# A nanobody interface with a bacterial NIPSNAP domain

## The starting interface

The starting design is a 119-residue nanobody (VHH), modelled against a bacterial NIPSNAP domain-containing protein, of which the sequence shown may be a single domain. Residues are numbered sequentially along each chain, without an antibody numbering scheme.

Target: MLRVIHAYHVKPGIDEEAFVEWLDSQLDEVTRRFGCVGRKTWVFLDGFEGTYDRHKDIRRPRYLNEAFWVGEEAANNFRQWLLSPEGEPLRRRWFDSITDHTVLRYVDYEPARVVTDD

Starting design: QVQLVESGGGLVQAGGSLRLSCTASGRLSDSAVMAWFRQAPGKEREFLATVYWSDGKTYYMDSVKGRFTISRDKGKNTVYLQMDSLKPEDTAVYYCTAAYPDSSSRQYWGQGTQVTVSS

Backbone model:
């Protein structure tokens, strides 16, 4: 299973609560058309650096959009739809409203198997 | 834990049809997303289609759209793949999977069923 995470802040001057509620609702609807297994919006609570130092002056993402996909092809099709004319209204409002945007992709951790001569 | 068992594979002539079944040994929750994959010899596993367990809505890859139909029967705890207009290029082992959106990212696989399309 593929996990895709969009980490972001909302731009100054945007109604943050209204925007996040809108994005959450839109992504729930649209990603389901592409075989999304599930998704969720997360709000930053707190964090630590290195040896659990709470006093570092580090800007951390305010929000995460986390989505799970049956496979990479499904997630890639959603991305291609976002780049298409049909997806442009969602993509434009989404990406024009956010800053410090990072996209991370993860696969399931599989425990290391014993390496043997093949 | 969920166990998935595929059936309905076999030998078929080009242009023919097959219906694959995938039965779950445990109750699937409404959060499950069921899918079919296939793997031809020497190729990567290919995603084909999904069905949402809760409402039966579907999504298809372009390579099979219009030829293959995924569906589910909650009462029989079963997912189907109706394959029509089969081509030699559809020859593969077909796998069923059940995926859950929970934090452990659970995804269960069947053992596969062979489909062979002769020209």
């Amino acid at each position: 299973m593929l996990r895709v995470i969009h980490a972001y802040h909302v731009k100054p001057g945007i109604d943050e609560e209204a925007f996040v509620e809108w994005l959450d609702s839109q992504l729930d609807e649209v990603t389901r058309r592409f075989g999304c297994v599930g998704r969720k919006t997360w709000v930053f609570l707190d964090g630590f650096e290195g040896t659990y130092d709470r006093h570092k002056d580090i800007r951390r993402p305010r929000y995460l959009n986390e989505a799970f996909w049956v496979g990479e092809e499904a997630a890639n099709n959603f991305r291609q739809w976002l780049l298409s004319p049909e997806g442009e209204p969602l993509r434009r409002r989404w990406f024009d409203s956010i800053t410090d945007h990072t996209v991370l992709r993860y696969v399931d951790y599989e425990p290391a198997r014993v390496v043997t001569d093949d | 834990q969920v166990q998935l068992v595929e059936s309905g594979g076999g030998l078929v002539q080009a242009g023919g049809s097959l219906r694959l079944s995938c039965t779950a040994s445990g109750r699937l929750s409404d959060s499950a997303v069921m899918a079919w994959f296939r793997q031809a010899p020497g190729k990567e596993r290919e995603f084909l289609a999904t069905v949402y367990w809760s409402d039966g809505k579907t999504y298809y890859m372009d390579s099979v759209k219009g030829r293959f139909t995924i569906s589910r029967d909650k009462g029989k705890n079963t997912v189907y793949l109706q394959m029509d207009s089969l081509k030699p290029e559809d020859t593969a082992v077909y796998y069923c999977t059940a995926a859950y959106p929970d934090s452990s990212s659970r995804q269960y696989w069947g053992q596969g069923t062979q489909v062979t399309v002769s020209s």

The binder's CDR2 faces a helical stretch of the target, where its Y52, D55 and Y59 meet target residues R32 to F34. Binder residues V33, A99 and P101 gather around V37, on a target strand, while S105 and Q107 of CDR3 reach the target's N-terminal M1. The framework also takes part, with F37, F47 and M61 covering the target's V70, E73, A74 and N77.

Structures and outcomes alike are computed rather than measured, each effect coming from a comparison of predicted interfaces. Every mutant is made from, and judged against, the best design so far, called the parent sequence.

## CDR1 and CDR2 at the target helix

V33A with Y52I likely makes the nanobody a looser binder than the parent sequence. In the parent, binder V33 rests against target V37, while Y52 lies along target R32 and hydrogen-bonds to the backbone of R32 and C36. The mutant cannot be placed reliably, so its contacts are unknown. Both substitutions shrink a contacting side chain, and either could be responsible.

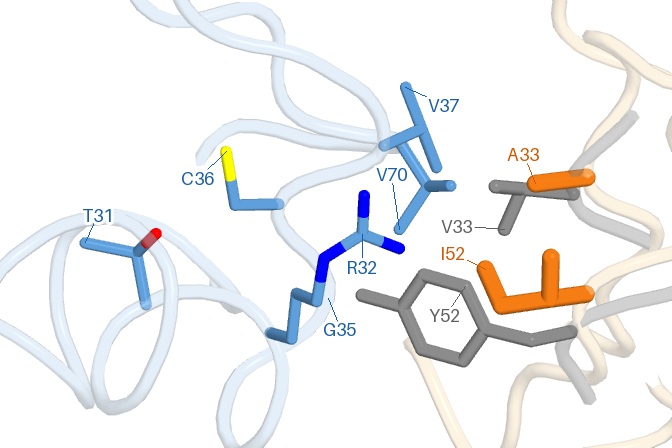
V33A and Y52I near target R32, C36 and V37, with old side chains gray, new ones orange and target residues blue. Only one of the repeated predictions is pictured each time, with dashes for its possible hydrogen bonds; the text follows the consensus of the predictions, so the two can differ.

Against the parent sequence, S31D likely ties on binding. Neither serine nor aspartate at this CDR1 position keeps a steady contact with the target, so the added charge has no evident partner. The substitution is not retained.

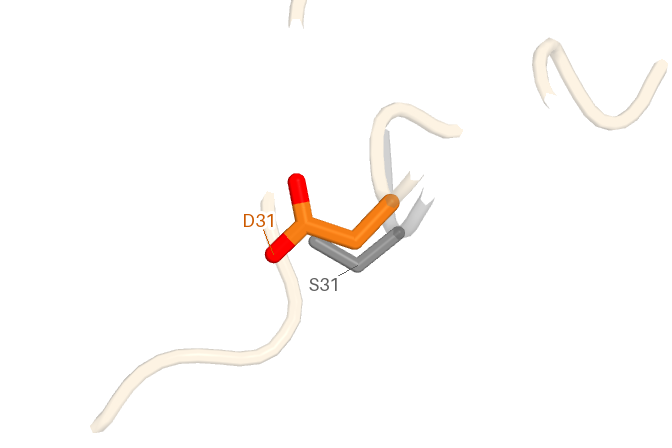
S31D, with no target residue near enough to be drawn.

According to the structural model, Y59Q decreases binding to the target. The binder's Y59 lies against target R33 and F34 and hydrogen-bonds to N77, whereas the mutant has no dependable pose. Glutamine can still form hydrogen bonds, which suggests that the missing feature is the broad surface or reach of the tyrosine.

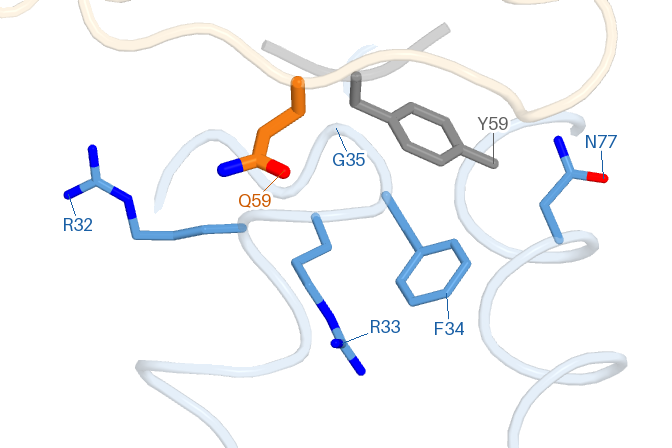
Y59Q beside target R32, R33, F34 and N77.

S54D with D55W is predicted to loosen binding. In the parent, S54 only grazes target R32, while D55 forms a salt bridge with it. The mutant moves the negative charge one position along CDR2 and puts a bulky ring in its place, and its pose is uncertain. An acid at position 54 may be a poor stand-in for the original, although the two substitutions cannot be separated.

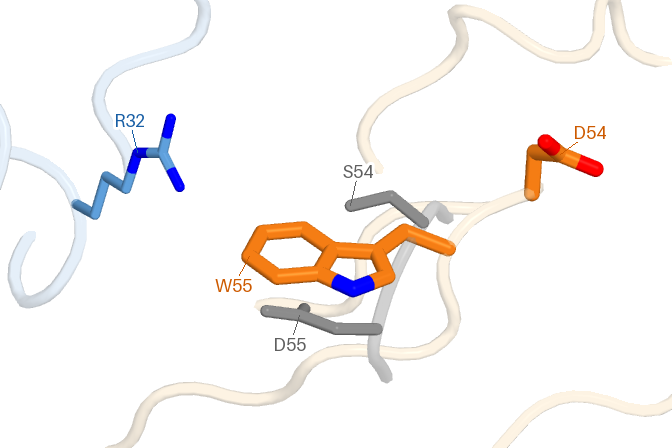
S54D and D55W beside target R32.

S54R with D102E likely ties with the parent sequence on binding. The slight contact between binder position 54 and target R32 disappears, and position 102 in CDR3 has no consistent target contact with either acid. Both positions appear peripheral, and the parent is kept.

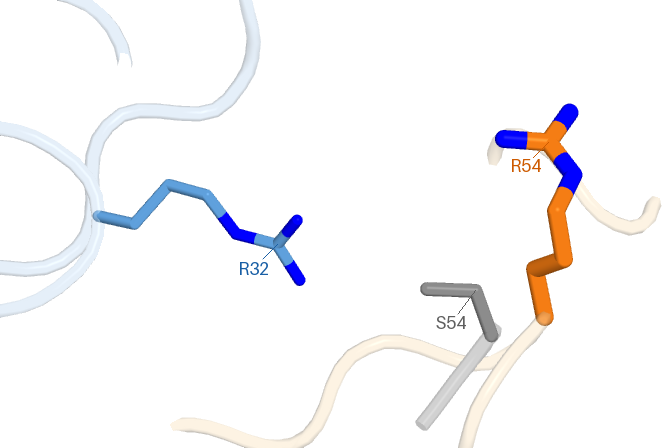
S54R near target R32.

In the model, Y52W with Y59W decreases binding. The parent's tyrosines contact target R32 to F34 and hydrogen-bond to the target's backbone and to N77, but no reliable complex emerges with the tryptophans. Aromatic character at both positions is therefore not sufficient, perhaps because one or both larger rings fit poorly.

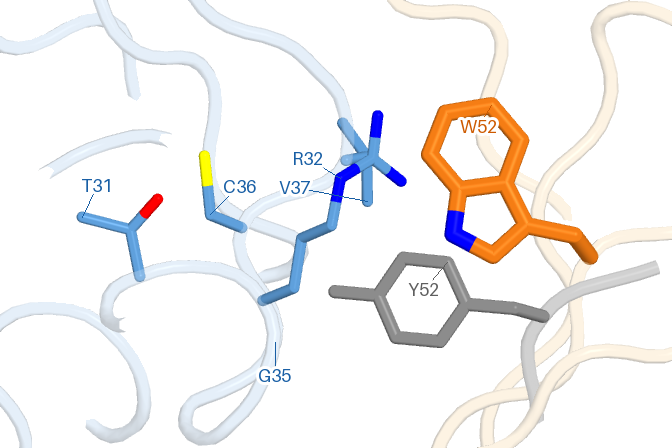
Y52W near target R32, G35, C36 and V37.

Y52F likely makes the nanobody a tighter binder, and this mutant becomes the parent sequence. The ring still lies along target R32, but removing the hydroxyl ends the hydrogen bonds to the backbone of R32 and C36. Elsewhere, binder F47 trades its packing against target E73 for G35, P101 gains target G38, and S105 loses target M1 and F68. The hydrogen bonds are thus dispensable in the model, and their removal may let the binder settle slightly differently.

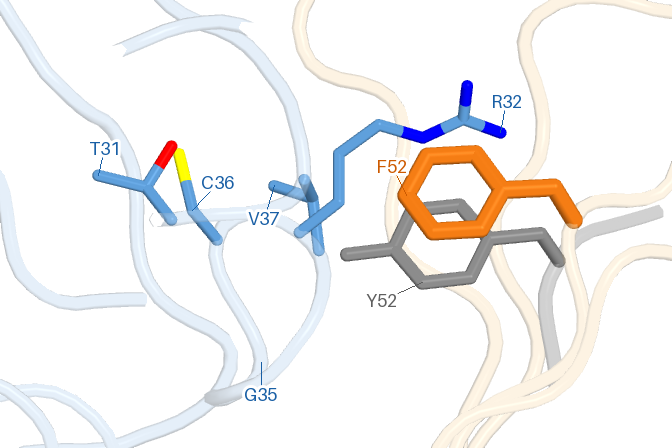
Y52F near target R32, G35, C36 and V37.

## CDR3 at the target strands and N-terminus

Against the new parent sequence, Y59E with P101F likely loses on binding by a wide margin. The parent's Y59 now rests on target R32 and R33, and its P101 sits against target V37, G38 and F68. The mutant has no trustworthy pose. Glutamate might pair with the arginines but gives up the ring, while phenylalanine adds bulk and removes proline's restraint on CDR3.

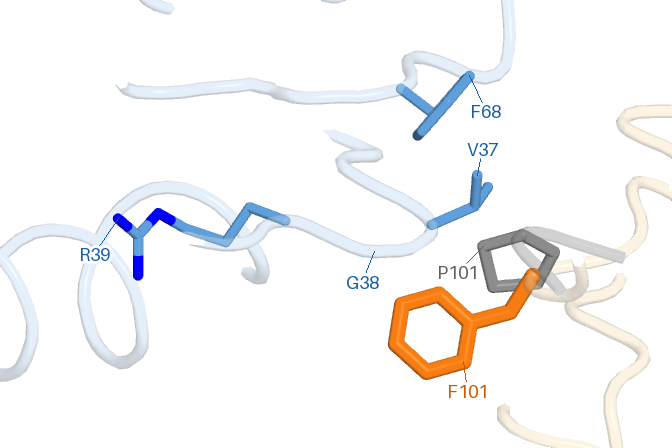
P101F near target V37, G38 and F68.

Y59D with P101F also greatly decreases predicted binding. The same parent contacts are at stake, and the binder's placement is again unresolved. Shortening the acid offers no rescue, but because both mutants carry P101F, neither shows what an acid at position 59 does alone.

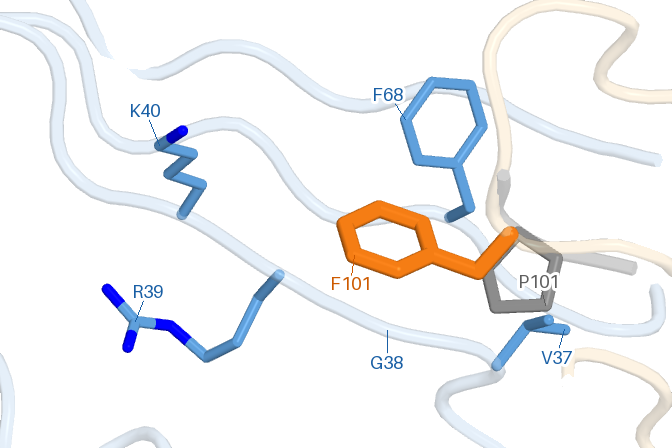
P101F near target V37, G38, K40 and F68.

R106K with Q107D likely makes the nanobody a much looser binder. The parent's R106 only brushes target M1, whereas Q107 lies against M1 and hydrogen-bonds to the backbone of M1 and V70. The mutant's contacts cannot be established. Aspartate may be too short to preserve those bonds, though an effect of R106K cannot be excluded.

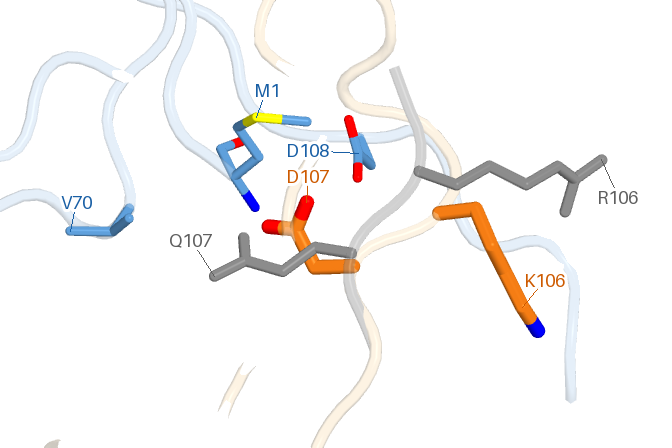
R106K and Q107D laid onto the parent's pose, near target M1, V70 and D108.

K57D with Q107L likely loses on binding. The binder's K57 lies near the like-charged target R32, so reversing its charge could in principle help. The leucine side chain, however, cannot make the hydrogen bonds that glutamine offers the target's M1 and V70 backbone. That loss may dominate, but without a clear pose or separate mutants the cause remains open.

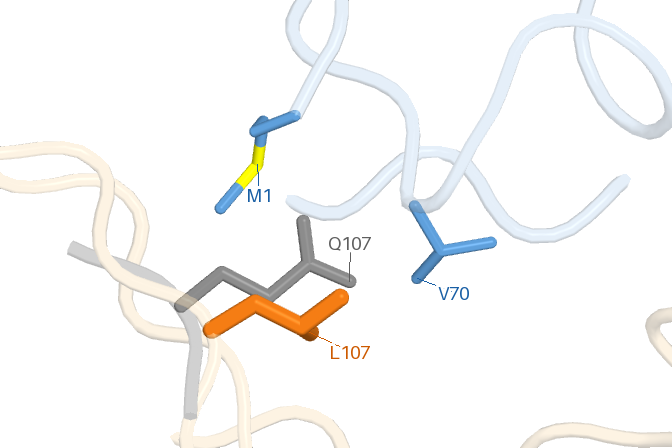
Q107L near target M1 and V70.

According to the structural model, Y100A with Q107E greatly increases binding, and the mutant becomes the parent sequence. Binder Y100 has only a marginal contact with target M1, and A100 lightly touches M1 and V37. E107 keeps the hydrogen bond to the M1 backbone and rests against target V70, although it loses the bond to V70 and lies near the like-charged target D108. Elsewhere, binder R45 gains a salt bridge with target E73 and binder V33 reaches target G35, while F47 loses target G35 and V70.

Glutamate retains glutamine's length and may suit the target's amino terminus, while alanine may give CDR3 room to shift. Neither substitution is tested alone, so the gain belongs to the pair.

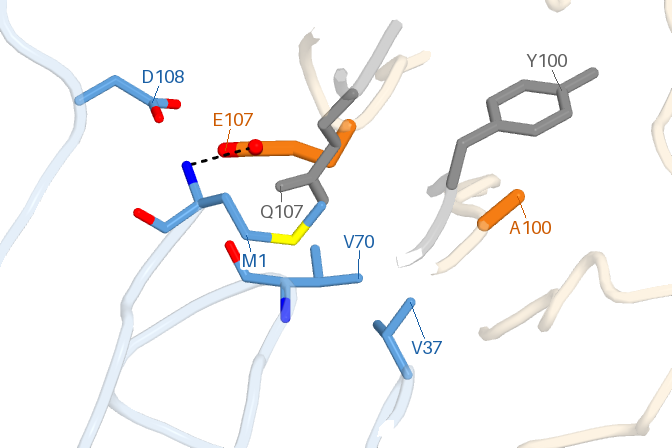
Y100A and Q107E near target M1, V37, V70 and D108.

## The target arginines and the surrounding loops

Y59M likely makes the nanobody a far looser binder than the parent sequence. The binder's tyrosine lies across target R32 and R33, and with methionine the model finds no convincing arrangement. Together with Y59Q, this single substitution suggests that a flexible chain, whether polar or hydrophobic, cannot replace the tyrosine against the arginines.

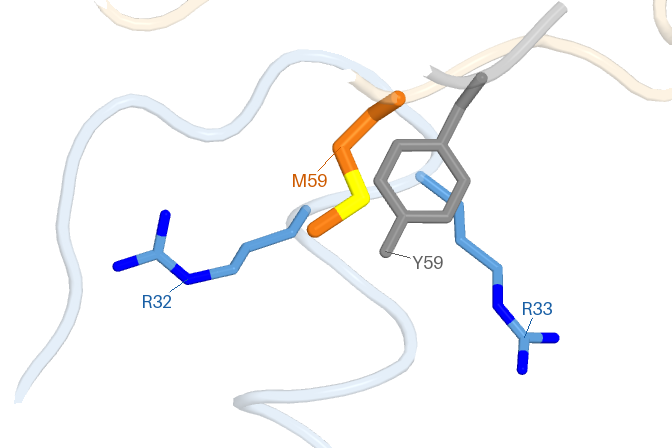
Y59M beside target R32 and R33.

S31D with T58A likely wins on binding and is carried forward in the parent sequence. Neither binder position makes a steady target contact before or after, so the contacts do not explain the gain. S31D alone ties in the starting design, but the background has since changed, and the credit cannot simply pass to T58A.

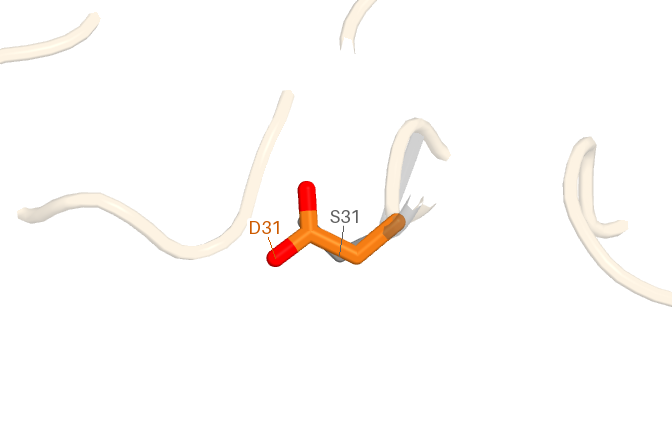
S31D, shown without target residues because none lies close enough.

In the model, F52W with Y59R sharply decreases binding. The parent's F52 and Y59 both lie against target R32, with Y59 also covering R33, and the mutant cannot be positioned with confidence. Tryptophan may crowd the site, and the new arginine would bring positive charge toward two target arginines.

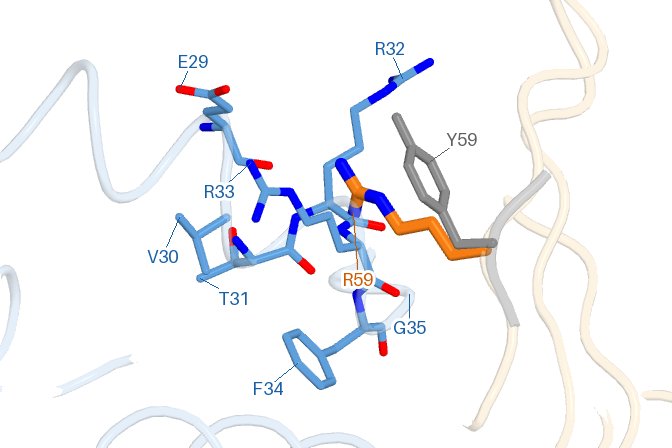
Y59R laid onto the parent's pose, beside target R32, R33 and F34.

F52M with P101Y is expected to make a much looser binder. It replaces both the ring against target R32 and the proline against target V37, and no settled pose results. As with P101F, a large aromatic residue may crowd the target strand or reshape CDR3, but the change at position 52 could equally contribute.

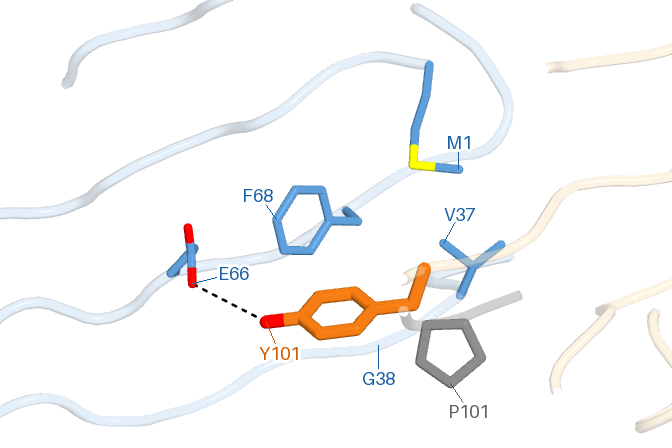
P101Y near target V37, G38 and F68.

F52L with S105G likely loses heavily on binding. The parent's S105 makes only a glancing contact with target M1, whereas F52 lies against target R32. The mutant's pose is undetermined. Leucine lacks a flat face to set against the arginine, although glycine could also make CDR3 too flexible.

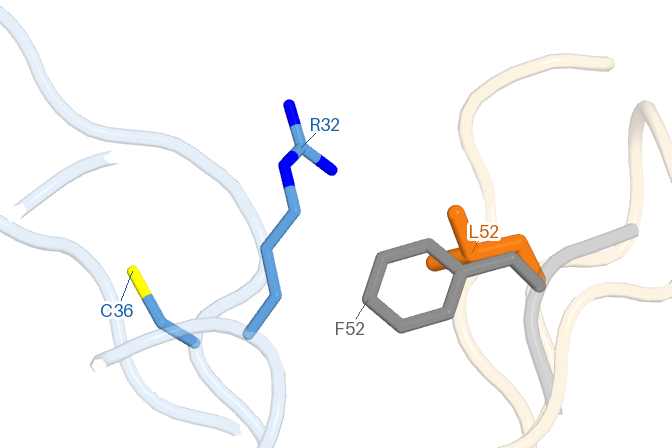
F52L near target R32 and C36.

Y59F with S103L strongly decreases binding in the model. The parent's Y59 contacts target R32 and R33, and its S103 just reaches target R3, while the mutant has no well-defined placement. The hydroxyl may matter at position 59, unlike at 52, or leucine may be poorly accommodated near R3.

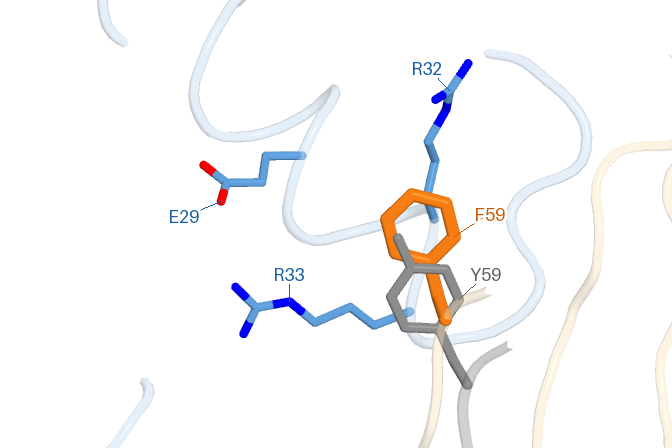
Y59F near target E29, R32 and R33.

## The assembled interface

The best design carries S31D, Y52F, T58A, Y100A and Q107E. It is predicted to bind far better than the starting design, with moderate confidence in the modelled interface.

Final design: QVQLVESGGGLVQAGGSLRLSCTASGRLSDDAVMAWFRQAPGKEREFLATVFWSDGKAYYMDSVKGRFTISRDKGKNTVYLQMDSLKPEDTAVYYCTAAAPDSSSREYWGQGTQVTVSS

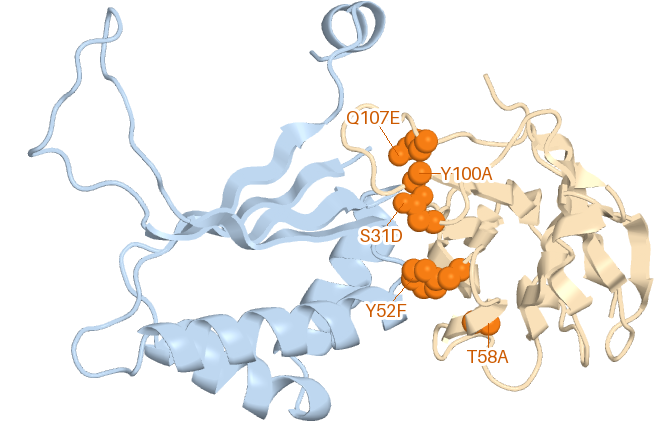
The whole final complex, with the target pale blue, the binder pale orange and the side chains that differ from the start as orange spheres.

At the target's R32 and R33, the predictions favor phenylalanine at binder position 52 and tyrosine at 59, with D55 supplying a salt bridge to R32. Phenylalanine's advantage over tyrosine at 52 is isolated by a single substitution, as is tyrosine's advantage over glutamine and methionine at 59.

Around target V37, the favored design uses compact nonpolar residues, namely the binder's V33, A99 and P101. At target M1, the predictions favor glutamate at binder position 107, hydrogen-bonded to the backbone and accompanied by alanine at 100. The framework completes the modelled interface, with binder F37, F47, M61 and W109 covering target F34, V70, E73, A74 and N77, and binder R45 pairing with target E73. The peripheral pair D31 and A58 is favored for no evident structural reason.

The predictions argue against replacing the binder's Y59. They also disfavor tryptophan or aliphatic residues at 52, loss of the acid at 55, large rings at 101, and aspartate or leucine at 107, although each of these is seen only alongside a second substitution.